The target is the periplasmic divalent cation tolerance protein from Rhodothalassium salexigens.

Target sequence: MSANLSPDHSPDRATSADTATAAEAVTLYMTAASTDEALAIARALVAERLIACANVVDPVTSVFRWEGGVGEERETVVFMKTSRARADAAMARIVELHSYEVPCVTVLPVVAGNAGYLAWVKQETED

Starting minibinder sequence: SLERERRIRKWVEDTYARFERQVSEIEREIAEAGGEEREEAEARLRTVYRKMVNHAKLAEETARQ

Structure prediction before any mutation:
Amino acid sequence: MSANLSPDHSPDRATSADTATAAEAVTLYMTAASTDEALAIARALVAERLIACANVVDPVTSVFRWEGGVGEERETVVFMKTSRARADAAMARIVELHSYEVPCVTVLPVVAGNAGYLAWVKQETED
Amino acid sequence: SLERERRIRKWVEDTYARFERQVSEIEREIAEAGGEEREEAEARLRTVYRKMVNHAKLAEETARQ
Repeated sequence: MSANLSPDHSPDRATSADTATAAEAVTLYMTAASTDEALAIARALVAERLIACANVVDPVTSVFRWEGGVGEERETVVFMKTSRARADAAMARIVELHSYEVPCVTVLPVVAGNAGYLAWVKQETED
Repeated sequence: SLERERRIRKWVEDTYARFERQVSEIEREIAEAGGEEREEAEARLRTVYRKMVNHAKLAEETARQ
């Protein structure tokens, strides 16, 4: 039997599906005045399927420019995972719920990740 | 529990103190401004009142959990 010289094979790295799924995911970064506010916002966004999950981290010390000076405050940081399709709606919802007039909320792209995890993020943020 | 109730109460009290300071600052801006600046400050004040309502709903939901 002759050797097969035309085998199909996948790349040695993450598959095309893994890369495409990562391109559809983002991390939202938010700060909040307290753990309770951070948790309440995170729970609302998960329940509304605007994010798949959140990690709430405190204490953090924030140092920032504000009204011509330097401020320092103890805050809570929240990392959230969602789909790119939901990012704008999630940010708008955070702004609505947040007690700050101008809350910190930013989008960070996910360039790669565990394919099963990223697929779950997309699944939990689809209608 | 009593500890959870105290924590939620403190959270609500602290948040409303921040809202009150925001309202006071905006009201001062309204008193000092005219034209478009006054209209923008008035819109900001309506936004703060909306946030107060939304925050009350969040606190109520949290207390039920």

All structures and binding effects described here are predicted by computer, not measured in a laboratory.

## Round 1: positions 11, 25 and 51

Under Trp11→Arg + Glu25→Ser + Lys51→Glu, predicted affinity for the target drops sharply, and the binder cannot be placed reliably. In the starting design, Trp11 lies against the target's helical Asp36, Glu37 and Ala40, while Lys51 hydrogen-bonds to the target backbone at Val95, His98 and Tyr100. Glu25 has no lasting contact. Losing the broad ring or reversing the lysine's charge could each explain the drop. The starting design remains the running best.

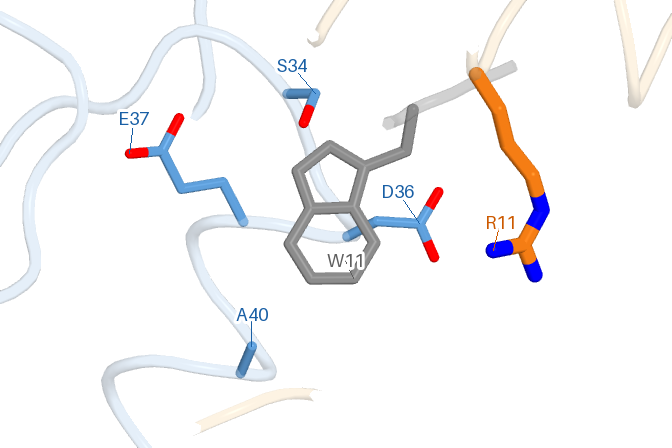
Trp11→Arg overlaid on the earlier pose near target Asp36, Glu37 and Ala40, with the old side chain gray, the new one orange and target residues blue. The close-ups each come from a single predicted structure, whose polar contacts are dashed; the text goes by what most predictions agree on, which may be fewer bonds.

## Round 2: positions 15, 18 and 58

By the model's reckoning, the Thr15→Asn + Arg18→Leu + Leu58→Trp variant is a far weaker binder than the running best, with no dependable pose. Thr15 only grazes the target's Ser99, but Arg18 hydrogen-bonds to that serine and forms a salt bridge with target Glu37. Leucine can do neither. On the binder's second helix, Leu58 rests against target Ala40 and Leu97, where tryptophan may be too bulky.

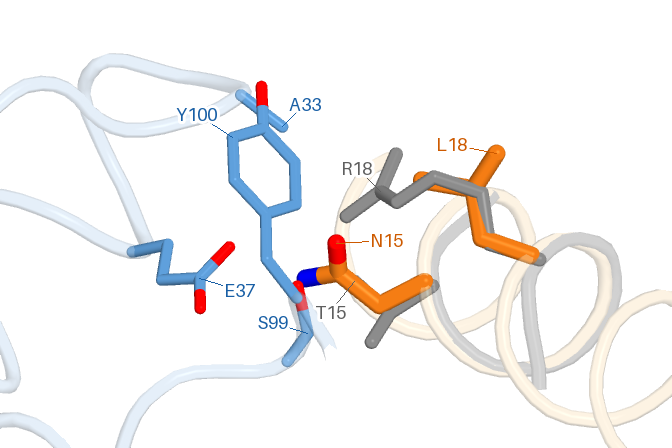
Arg18→Leu and Thr15→Asn overlaid on the earlier pose near target Glu37, Ser99 and Tyr100.

## Round 3: positions 25, 44 and 58

Per the model, Glu25→Asp + Arg44→Tyr + Leu58→Phe impairs recognition of the target. Phe58 keeps the leucine's contacts and adds target Ile41, and Lys51 now leans on target Ser99. However, Asp25 sits near the like charge of target Glu67, Tyr44 replaces a salt bridge to target Glu101 with packing, and Asn54 loses its hydrogen bond to the backbone of target Glu96. The polar losses seem to outweigh the extra packing.

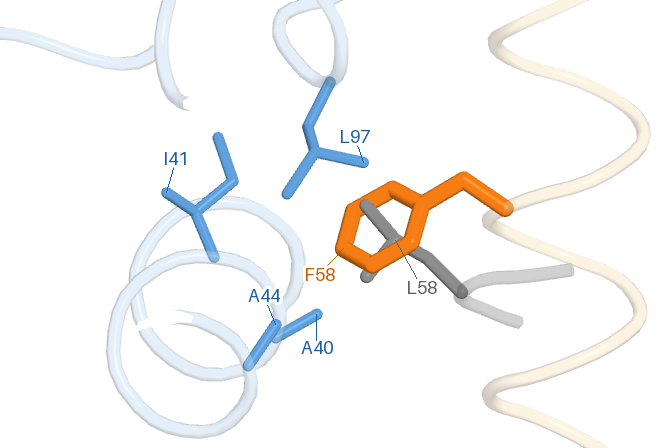
Leu58→Phe beside target Ala40, Ile41, Ala44 and Leu97.

## Round 4: positions 7, 19 and 65

Following Arg7→Ile + Phe19→Tyr + Gln65→Arg, predicted binding is greatly reduced and the pose is uncertain. Isoleucine gives up Arg7's salt bridge to target Asp36. Phe19 packs against target Ser99, where an added hydroxyl might not fit. At the binder's tip, Gln65 brushes target Arg43, so arginine could bring positive charges together.

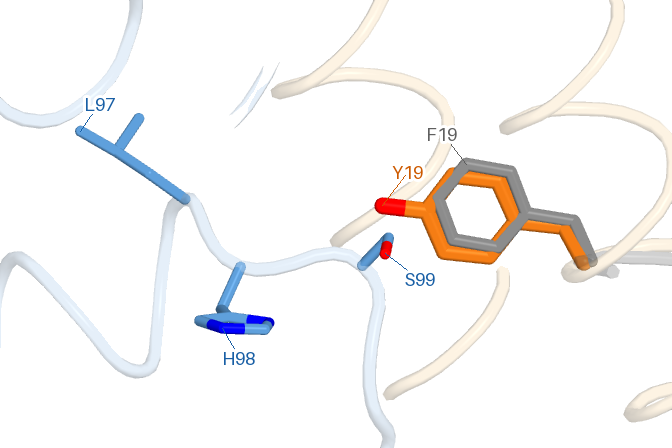
Phe19→Tyr beside target Leu97, His98 and Ser99.

## Round 5: positions 25, 51 and 65

Within the binder, the Glu25→Gln + Lys51→Glu + Gln65→Met change greatly decreases predicted affinity, leaving no trustworthy pose. Positions 25 and 65 have little contact to lose, so suspicion falls on Lys51. It reaches the spot where a target helix ends and a loop begins, and such exposed backbone carbonyls suit a positive hydrogen-bond donor. Glutamate would be expected to repel them.

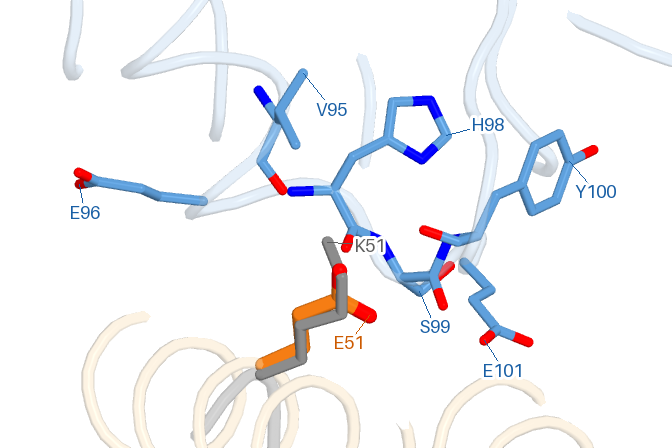
Lys51→Glu overlaid on the earlier pose near target Val95, His98 and Tyr100.

## Round 6: positions 54, 58 and 65

Predicted engagement of the target by the Asn54→Asp + Leu58→Gly + Gln65→Glu variant wanes steeply, and no clear pose emerges. Aspartate lacks the amide group with which Asn54 can donate a hydrogen bond to the backbone of target Glu96. Glycine removes the side chain covering target Ala40 and Leu97 and may loosen the helix. Either looks costlier than changing the peripheral Gln65.

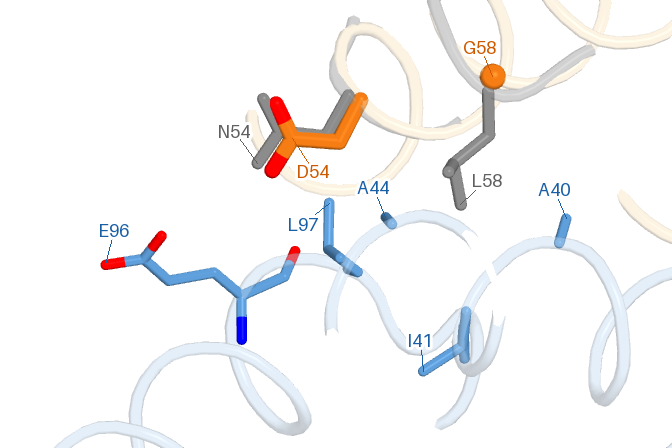
Leu58→Gly and Asn54→Asp overlaid on the earlier pose near target Ala40, Glu96 and Leu97.

## Round 7: positions 18, 44 and 54

Under Arg18→Ile + Arg44→Met + Asn54→Arg, computed affinity falls a long way, and the binder's placement is unreliable. Hydrophobic residues replace the arginines that pair with target Glu37 and Glu101. The new arginine at 54 evidently does not compensate, and it may be too long to reproduce asparagine's bond to the Glu96 backbone.

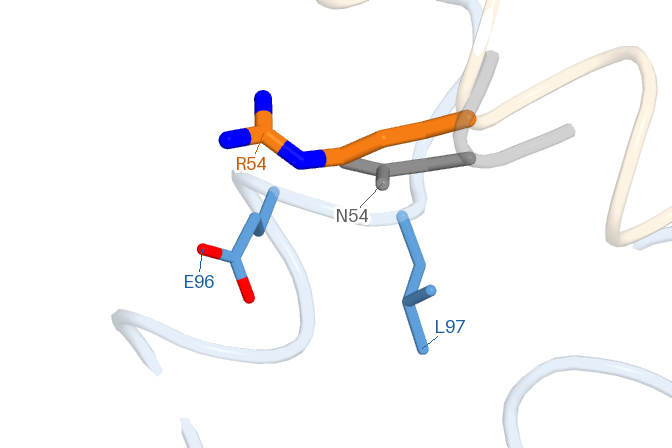
Asn54→Arg beside target Glu96 and Leu97.

## Round 8: positions 8, 25 and 65

By the model's reckoning, the Ile8→Leu + Glu25→Arg + Gln65→Asp variant is a stronger binder than the running best. Position 8 stays out of contact, and Asp65 gives up the light touch on target Arg43. Arg25 just reaches target Glu101, putting positive charge in an acidic neighborhood. Elsewhere, Arg18 gains packing against target Ser99 and Tyr100, while Arg7 loses its packing on target Asp36.

The charge reversal is a plausible cause, though it is not tested alone. All three substitutions carry forward into the new running best.

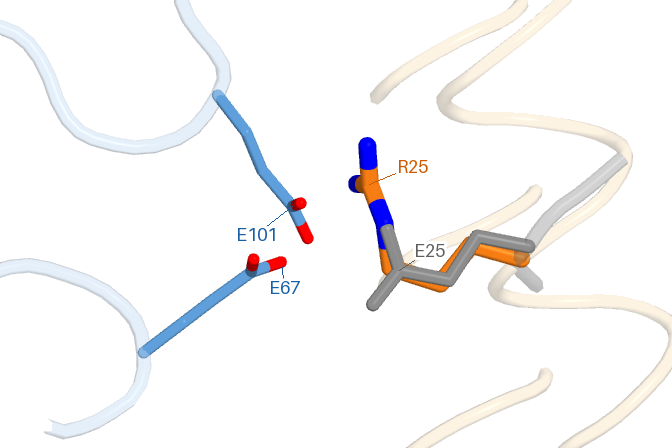
Glu25→Arg with target Glu67 and Glu101.

## Round 9: positions 22, 51 and 58

Per the model, Gln22→Met + Lys51→Arg + Leu58→Asn severely impairs recognition, with no convincing pose. Methionine cannot keep Gln22's hydrogen bond to the backbone of target Ser99, and asparagine puts a polar group where Leu58 meets target Ala40. Arg51 preserves the charge but offers the target backbone a larger, flatter head group.

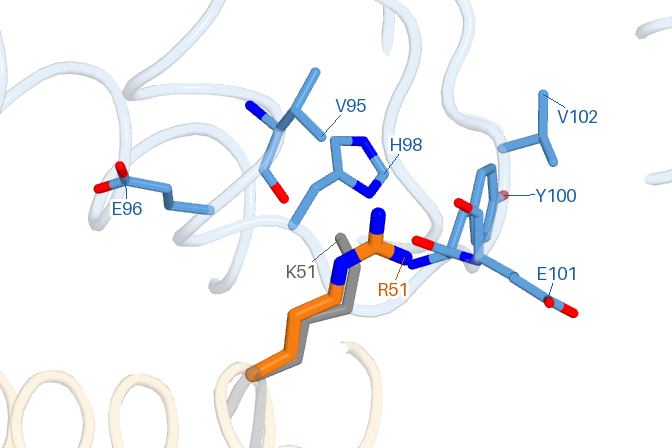
Lys51→Arg overlaid on the earlier pose near target Val95, His98 and Tyr100.

## Round 10: positions 44 and 51

Following Arg44→Tyr + Lys51→Arg, modelled binding is reduced. Tyr44 packs against target Glu101 and hydrogen-bonds to it, but the salt bridge is gone. Arg51 keeps the backbone bonds to target His98 and Tyr100, loses the one to Val95 and lies along Glu96. The binder's Thr15 also settles against target Ser99. Both substitutes find contacts, yet together they apparently fit less well than the original pair.

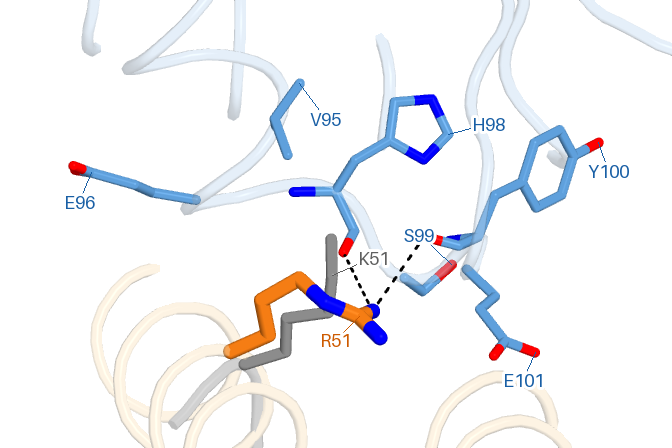
Lys51→Arg among target Val95, Glu96, His98 and Tyr100.

## Round 11: positions 22, 26 and 51

Within the binder, the Gln22→Ser + Ile26→Glu + Lys51→Val change sharply decreases expected affinity, and the pose cannot be pinned down. Valine's side chain cannot make any of Lys51's hydrogen bonds. Serine may be too short to reach the target's Ser99 backbone, and Glu26 adds negative charge where isoleucine skims target Glu101.

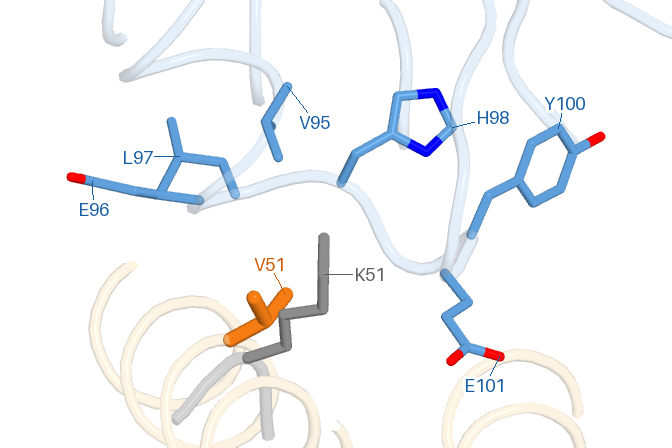
Lys51→Val overlaid on the earlier pose near target Val95, His98 and Tyr100.

## Round 12: positions 7, 26 and 54

Computed engagement by the Arg7→Asn + Ile26→His + Asn54→Arg variant weakens dramatically. Asn7 only grazes target Asp36, ending that salt bridge. His26 gains a hydrogen bond to target Glu101, but Arg44 loses its salt bridge to the same residue, suggesting competition. Arg54 trades a backbone bond for packing on target Glu96 and comes close to the like charge of target Arg93. Even this acidic site apparently does not welcome positive charge everywhere.

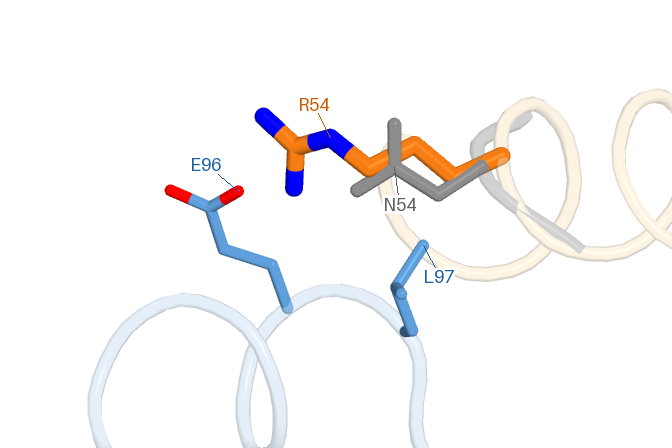
Asn54→Arg next to target Glu96 and Leu97.

## Round 13: positions 41 and 65

Under Ala41→Leu + Asp65→Gln, predicted affinity goes up. Position 41, on the second helix, has no lasting target contact before or after. Gln65 restores the starting residue and its faint touch on target Arg43. Such small contact changes do not explain the gain. Both substitutions join the running best.

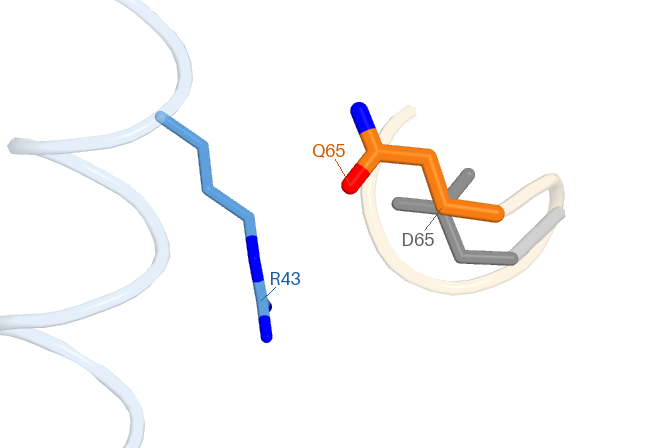
Asp65→Gln near target Arg43.

## Round 14: positions 17 and 22

By the model's reckoning, the Ala17→Glu + Gln22→Arg variant is a weaker binder than the running best. Position 17 stays clear of the target. Arg22 keeps the bond to the target's Ser99 backbone, and both it and Arg44 gain packing on target Glu101. Meanwhile, Arg18 loses its hydrogen bond to Ser99 and its packing on Ser99 and Tyr100. Either substitution, each one helical turn or less from Arg18, might draw or push it out of place.

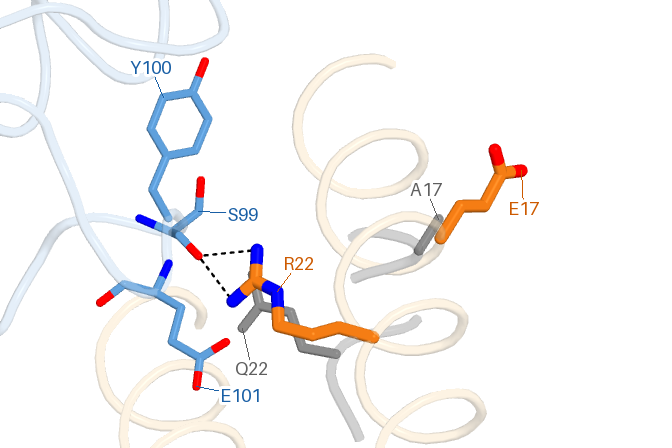
Gln22→Arg and Ala17→Glu with target Ser99, Tyr100 and Glu101.

## Round 15: positions 51 and 58

Per the model, Lys51→Arg + Leu58→Tyr badly impairs recognition, and no reliable pose is found. Arginine again replaces the lysine bonded to the target backbone, while tyrosine brings a large ring and a hydroxyl to Leu58's contact with target Ala40. Round 10 retains a pose with Arg51, so the tyrosine may be adding to the damage.

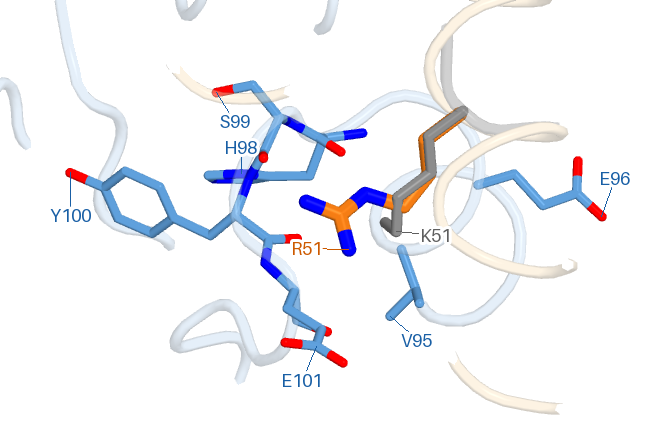
Lys51→Arg overlaid on the earlier pose beside target Val95, His98 and Tyr100.

## Round 16: positions 21, 31 and 57

Following Arg21→Lys + Ala31→Gly + Lys57→Glu, predicted binding is essentially unaltered. None of these positions holds a contact with the target before or after, which probably explains why even a charge reversal is tolerated. The running best stays as it is.

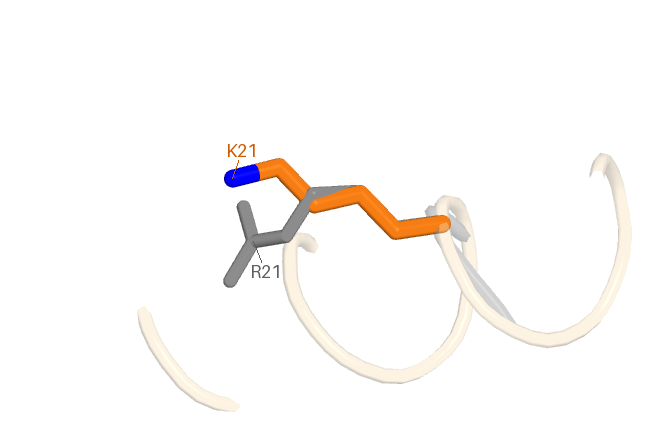
Arg21→Lys, with no target residue close enough to be drawn.

## Round 17: positions 32, 40 and 55

Within the binder, the Glu32→Gly + Glu40→Ala + His55→Phe change increases predicted affinity. His55 packs against target Glu37 in the starting design, but by now that contact has faded, and none of these positions touches the target steadily, before or after. The contacts therefore leave the gain unexplained, although shedding negative charge could help against an acidic surface. All three substitutions enter the running best.

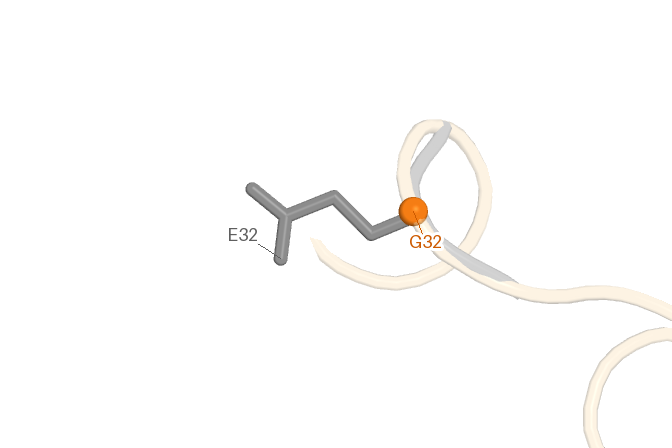
Glu32→Gly, with no target residue near enough to appear.

## Round 18: positions 11, 18 and 22

Modelled engagement by the Trp11→Tyr + Arg18→Ile + Gln22→Ile variant wanes, and the binder adopts a different pose. Tyr11 leaves the target's Asp36, Glu37 and Ala40 to pack against Glu48 and Arg93, hydrogen-bonding to the latter. Ile18 now lies on target Ala44 and Leu97, and Ile22 on target Glu37. Neither isoleucine can supply the old hydrogen bonds to target Ser99, which may have helped hold the first helix in register.

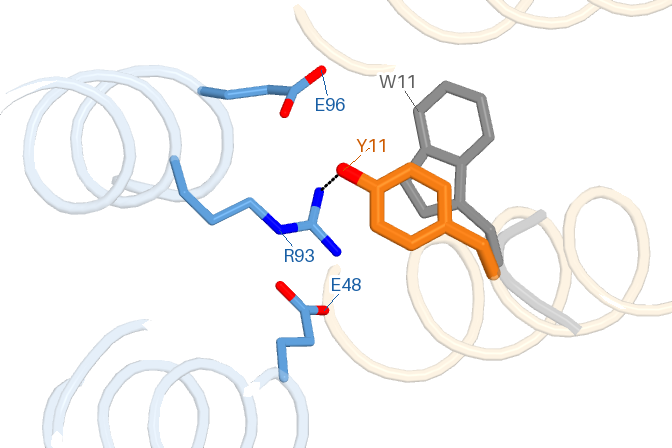
Trp11→Tyr with the old binder overlaid on the new pose, near target Glu48, Arg93 and Glu96.

## The final design

The best design overall comes from round 17. It is predicted to bind far better than the start, with a confidently modelled interface. Its net changes are Ile8→Leu + Glu25→Arg + Glu32→Gly + Glu40→Ala + Ala41→Leu + His55→Phe.

Final sequence: SLERERRLRKWVEDTYARFERQVSRIEREIAGAGGEEREALEARLRTVYRKMVNFAKLAEETARQ

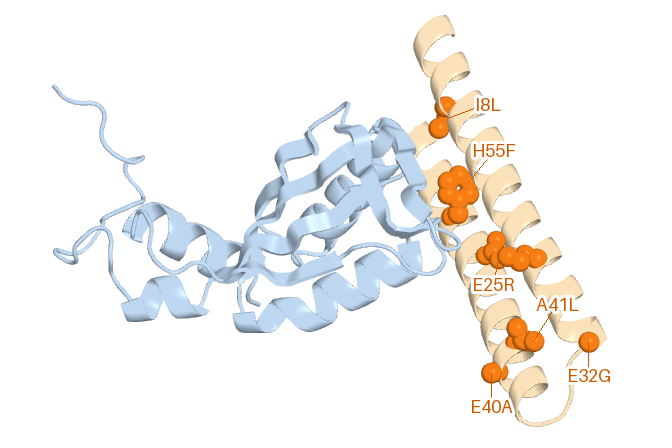
The final complex, with the target pale blue, the binder pale orange and side chains that differ from the start as orange spheres.

## What this target wants

The predictions favor well-placed hydrogen-bond donors along the target's Val95 to Glu101 stretch. The binder's Lys51 meets the backbone of Val95, His98 and Tyr100, and every variant replacing it fares worse, even with arginine. Asn54 and Gln22 offer neutral amides to the backbone of target Glu96 and Ser99. Arg18 bonds to target Ser99 and lies against Tyr100, while Arg44 pairs with target Glu101.

For packing, they favor the broad ring of Trp11 over target Asp36, Glu37 and Ala40, Phe19 against target Ser99, and a medium-sized hydrophobic Leu58 on target Ala40.

They disfavor hydrophobic replacements for the polar anchors, aromatic, polar or glycine residues at 58, acidic residues facing the target's Val95 to Glu101 stretch, and arginine at 54 near target Arg93. Because substitutions always come in groups, these preferences are inferences. The predicted gains all come from keeping the anchors and changing the residues around them, leaving the binder with less negative charge.